User: The target is plasmid maintenance system killer protein: MIQSFLDQATADLFAGKRTKANRHAVALWSVARRKLSALDAAVILGDLRSPPGNQLEPLKGDRKGQHSIRVNDQYRLCFVWTAEGPARVEFTDYHR

The starting design is a 64-residue minibinder: MKKLKKFLYKILFSIIYPFNRQARKEQAEAMKAGDKEKAEKYYNEAKGYNAIMSVAREQIIKLN

Predicted starting complex, target first:
Amino acid sequence: MIQSFLDQATADLFAGKRTKANRHAVALWSVARRKLSALDAAVILGDLRSPPGNQLEPLKGDRKGQHSIRVNDQYRLCFVWTAEGPARVEFTDYHR
Amino acid sequence: MKKLKKFLYKILFSIIYPFNRQARKEQAEAMKAGDKEKAEKYYNEAKGYNAIMSVAREQIIKLN
Repeated sequence: MIQSFLDQATADLFAGKRTKANRHAVALWSVARRKLSALDAAVILGDLRSPPGNQLEPLKGDRKGQHSIRVNDQYRLCFVWTAEGPARVEFTDYHR
Repeated sequence: MKKLKKFLYKILFSIIYPFNRQARKEQAEAMKAGDKEKAEKYYNEAKGYNAIMSVAREQIIKLN
């Protein structure tokens, strides 16, 4: 289960609340919420390798120790995987 | 009543949480020991508990 969110915008998105803070996600709500539900349902990190479109990857540099799954070409869900599940979950603009 | 339903879901979550935590611990220990059958058993238990807790949390949020 998701242990924590990095920001309120991601928490509100998971809860289905529309706010100014999460308006950038409006066009992607169904996809982003489905991916958040997948994070919440995961028991082991490997659960997130399926489907392959998740593109589960470890992050580098300033985000070393984090992982991400893809929402689209512009947005990702970033998180820290803990023994209790994903923590510090953030829906963010992450270009690669 | 929304308050009573919300309270009951909070209790359900609290009851299930320690079982989910134990099943995840047992799964991890079985993986380290190479016991794949035991690891699969506890993985499936943890998934089941996780699903119950997920429903309870969704209801708690909905009933705010």

Where do they meet?

Model: The binder's two helices cover the target's N-terminal M1 to Q3, its helical F14 and A15, a stretch from S37 to D47, and a loop around E84. Structures and binding outcomes here are all predictions, with nothing measured.

User: Take the best design so far as the template for each swap. What does R to K at position 24 do?

Model: R24, on helix 1, hydrogen-bonds to the backbone of target V43 and A83 and rests against V43 and E84. Predicted binding is weaker with lysine, and no reliable pose emerges. The charge survives, so the likely loss is arginine's reach and its broad set of hydrogen-bond donors.

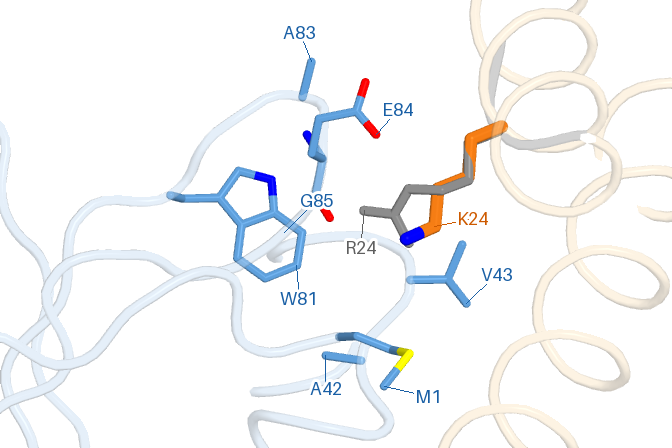
R to K at position 24, overlaid on the template's pose, with the old side chain gray, the new one orange, and target residues including V43, A83 and E84 blue. These views use one predicted model apiece and draw its polar contacts as dashes; a bond that most other predictions lack is treated as absent in the text.

User: And N to D at position 50?

Model: N50, on helix 2, hydrogen-bonds to the backbone of target D40 and A41 and lies against A41. The swap weakens predicted binding and leaves the binder's placement uncertain. Aspartate cannot donate to backbone carbonyls, and target D40 probably repels it.

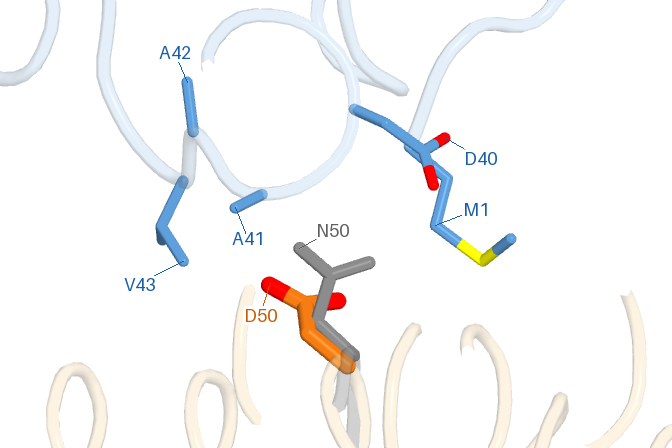
N to D at position 50, overlaid on the template's pose beside target D40 and A41.

User: What about Y to R at position 17?

Model: Y17, on helix 1, only grazes target Q3 and E84. This design is predicted to bind more strongly and becomes the template. R17 hydrogen-bonds to target Q3, though binder N50 loses its packing against target A41. A flexible, positive donor seems to suit this polar, acidic patch.

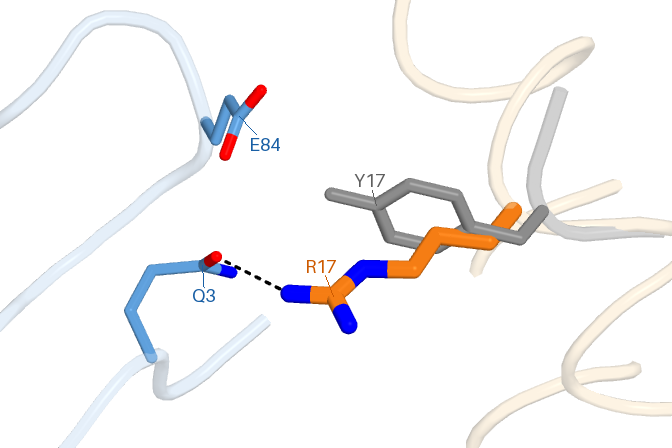
Y to R at position 17, with target Q3 and E84.

User: How does N to D at position 50 fare on this template?

Model: Here N50 hydrogen-bonds to the backbone of target M1, D40 and A41, and also leans on M1. Predicted binding is far weaker, with no dependable pose. Again, the site appears to need a neutral donor where aspartate offers a negative acceptor.

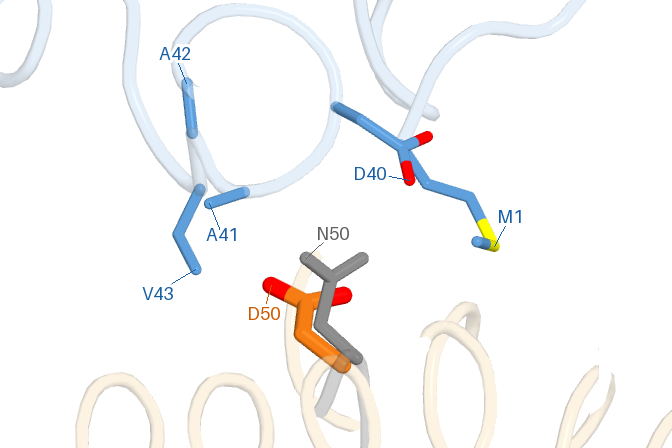
N to D at position 50, overlaid on the template's pose near target M1, D40 and A41.

User: What happens with Y to K at position 43?

Model: The binder's Y43, on helix 2, lies across target V43, I44 and D47 and hydrogen-bonds to D47. Lysine makes predicted binding much weaker, and the complex cannot be modelled with confidence. It could in principle pair with the aspartate, but probably cannot replace the ring's broad cover of the hydrophobic residues.

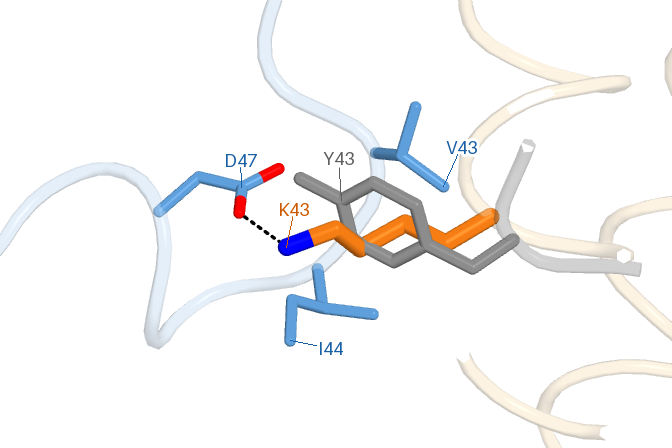
Y to K at position 43, with target V43, I44 and D47.

User: And K to L at position 47?

Model: K47, on helix 2, rests on target V43. Predicted binding is about the same, so the template keeps lysine. Leucine makes the same contact, while binder R17 gains a salt bridge with target E84. The charge at position 47 seems dispensable in this setting.

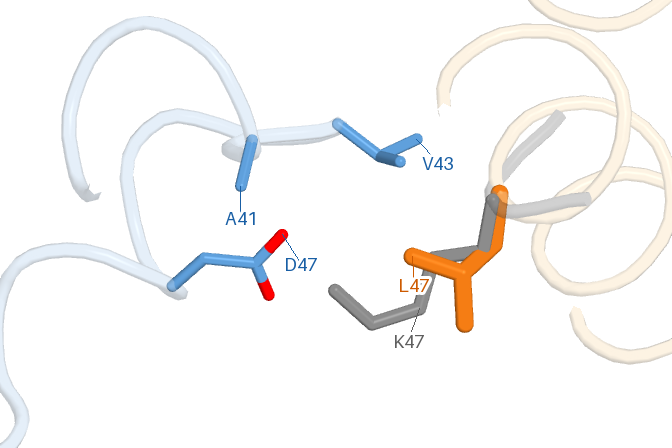
K to L at position 47, with target A41, V43 and D47.

User: What does R to E at position 57 do?

Model: R57, on helix 2, forms a salt bridge with target D40, hydrogen-bonds to the backbone of I2 and presses against F14. The design has far weaker predicted binding and no trustworthy pose. Glutamate likely turns attraction to D40 into repulsion, while also removing a hydrogen-bond donor.

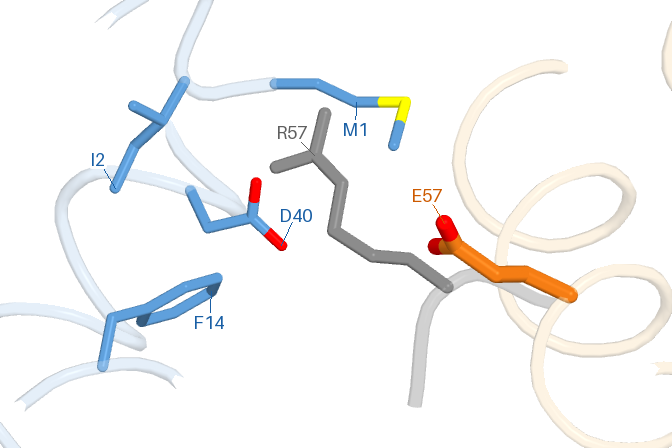
R to E at position 57, with target I2, F14 and D40.

User: How about R to M at position 24?

Model: In this template, R24 hydrogen-bonds to the backbone of target A42, V43 and A83 and lies against V43 and E84. Predicted binding comes out weaker. Methionine preserves the packing but makes none of those bonds, and binder N50 loses its bond to the backbone of target D40. A long nonpolar chain apparently does only part of arginine's job.

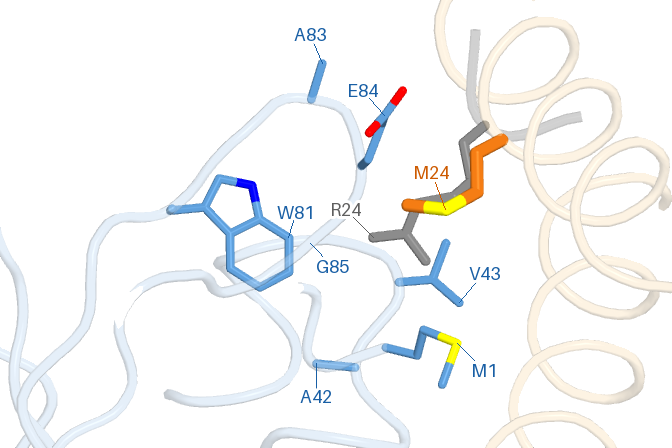
R to M at position 24, with target A42, V43, A83 and E84.

User: And Q to L at position 27?

Model: Q27, on helix 1, just brushes target I44. With leucine, predicted binding is stronger, and the swap joins R17 in the template. L27 only skims target V43 and I44. Elsewhere, binder R17 gains a salt bridge with target E84, and binder A46 loses contact with target V43. Leucine may suit the hydrophobic neighborhood, but the contacts do not clearly explain the gain.

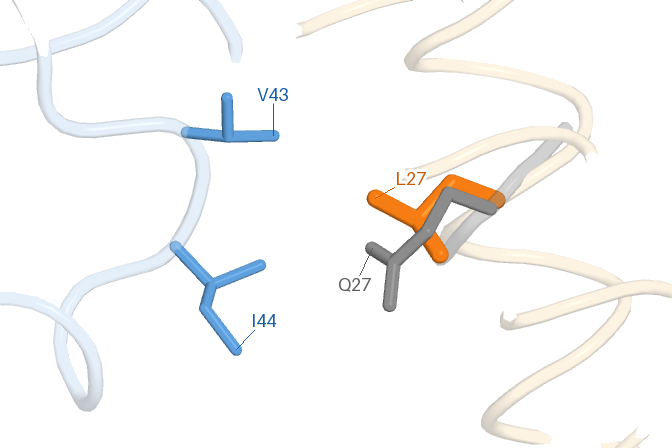
Q to L at position 27, with target V43 and I44.

User: What comes of S to M at position 54?

Model: S54, on helix 2, hydrogen-bonds to target D40. The swap strengthens predicted binding and is carried forward. M54 gives up that bond and settles against target D40 and A41. Binder L27 and A46 now pack against target I44 and V43 respectively. Binder R24 gains a bond to the backbone of target E84, while N50 loses its bond to that of A41. The longer side chain probably fills space that serine leaves open.

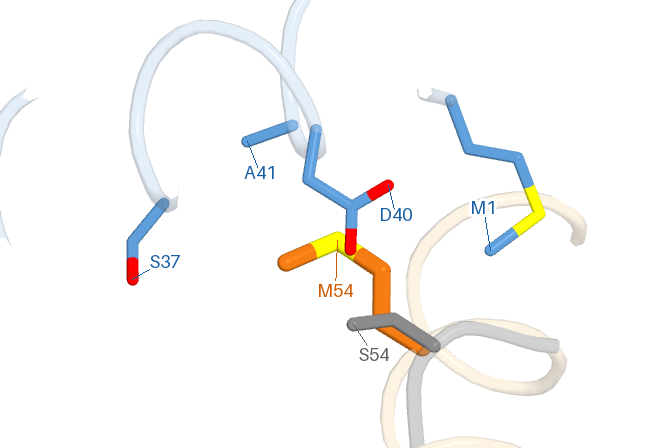
S to M at position 54, with target M1, S37, D40 and A41.

User: What about F to I at position 13?

Model: F13, on helix 1, sits against target M1. Predicted binding is essentially unchanged, and the template stays. I13 has no lasting target contact, but binder M31, M54 and I61 pick up target I44, M1 and F14 respectively. Binder R17 loses its salt bridge, and R24 and K47 lose bonds to the backbone of target E84 and A41 respectively. These gains and losses may cancel.

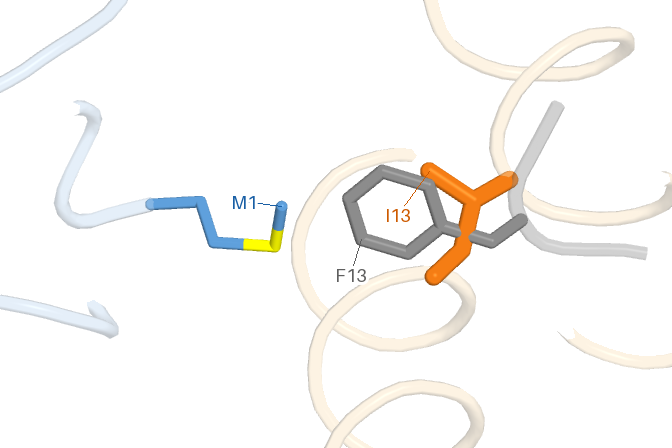
F to I at position 13, with target M1.

User: And R to Y at position 24?

Model: R24 now hydrogen-bonds to the backbone of target A42, V43 and E84, and still packs against the latter two. Tyrosine leaves predicted binding far weaker, without a reliable placement. Its rigid ring and lone hydroxyl probably cannot match the arrangement of backbone groups that arginine reaches.

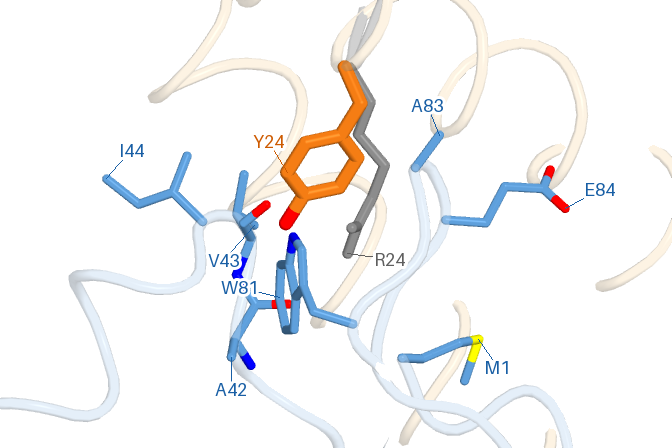
R to Y at position 24, overlaid on the template's pose among target A42, V43 and E84.

User: What does I to T at position 16 do?

Model: I16, on helix 1, makes no consistent contact with the target. Predicted binding holds about level, and the template keeps isoleucine. Threonine does not engage the target either, which likely explains the tolerance.

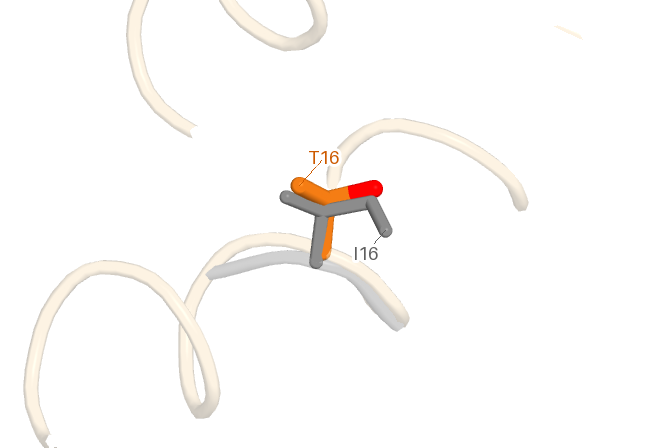
I to T at position 16, with no target residue close enough to draw.

User: How about S to K at position 14?

Model: The binder's S14, also on helix 1, has no steady partner on the target. There is little change in predicted binding, so serine stays. Lysine finds no partner either, and its charge is presumably too distant to matter.

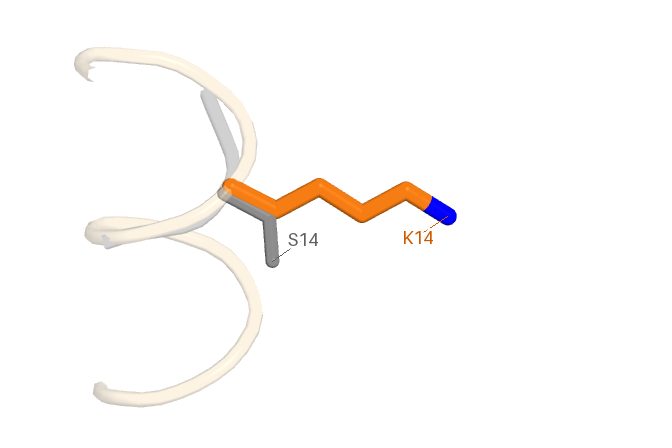
S to K at position 14, with no target residue within drawing range.

User: And A to L at position 46?

Model: A46, on helix 2, touches target V43. Binding is predicted to be much weaker. L46 still meets V43, but helix 1 loses several contacts: R17's salt bridge with target E84, R21's packing against E84, and R24's bond to the backbone of target A42. The extra bulk may wedge that helix away from the target.

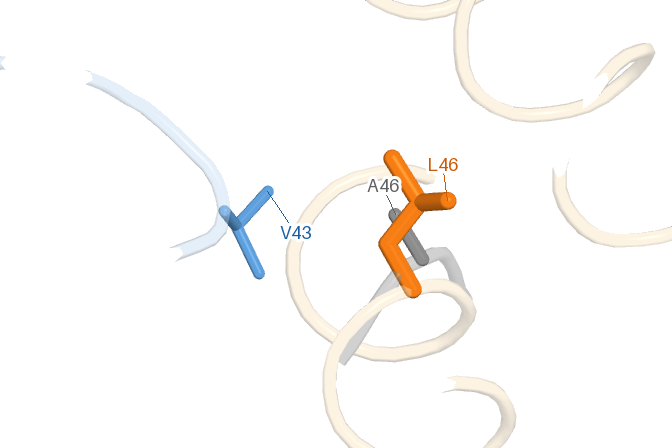
A to L at position 46, with target V43.

User: What happens with R to N at position 24?

Model: The template's R24 bonds to the backbone of target A42, V43 and E84 while lying along V43 and E84. Far weaker predicted binding follows, and the pose is uncertain. Asparagine can donate hydrogen bonds but is probably too short to span these loops. Together with lysine, methionine and tyrosine, it suggests that charge, packing or a donor alone cannot replace arginine.

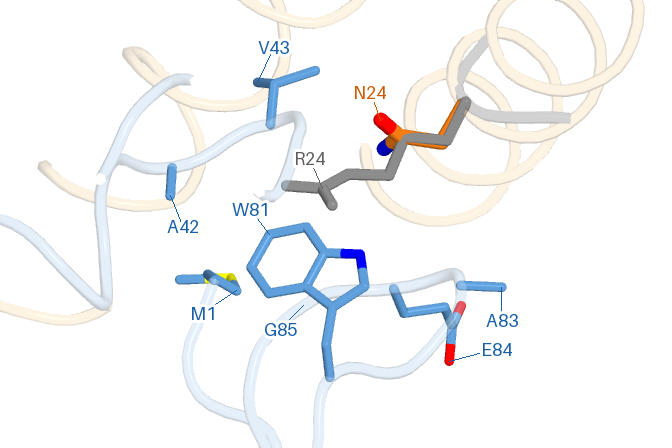
R to N at position 24, overlaid on the template's pose near target A42, V43 and E84.

User: Which design is best overall?

Model: It combines Y to R at position 17, Q to L at position 27 and S to M at position 54. Its predicted binding is far stronger than the starting design's, and its interface is modelled with confidence.

Its sequence is: MKKLKKFLYKILFSIIRPFNRQARKELAEAMKAGDKEKAEKYYNEAKGYNAIMMVAREQIIKLN

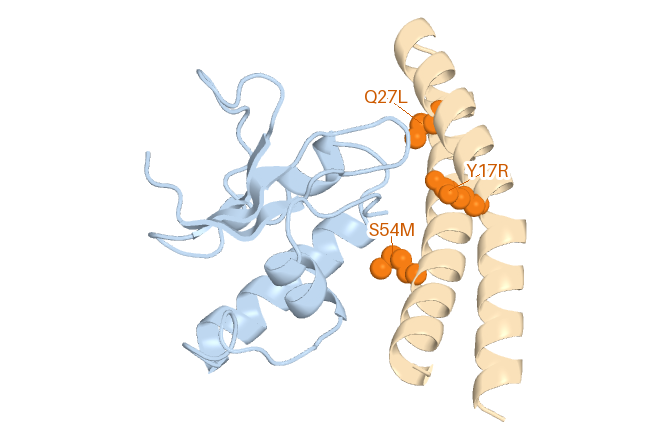
The whole final complex, with the target pale blue, the binder pale orange, and the changed side chains R17, L27 and M54 as orange spheres.

User: So what does this target want from a binder?

Model: The predictions favor hydrogen-bond donors facing its exposed backbone and acidic residues. On the binder, that means arginine at 24 to span the target's V43 and E84 loops, asparagine at 50 for the backbone of M1 and D40, arginine at 57 for D40 and I2, and arginine at 17 for Q3 and E84.

They also favor well-fitted packing: tyrosine at 43 over target V43, I44 and D47, leucine at 27 beside I44, methionine at 54 against D40 and A41, and a small alanine at 46 against V43. Binder positions 13, 14, 16 and 47 tolerate the one swap tried at each.

The changes to avoid, by these predictions, are negative charge at 50 or 57 near target D40, lysine in place of the ring at 43, extra bulk at 46, and giving up arginine at 24.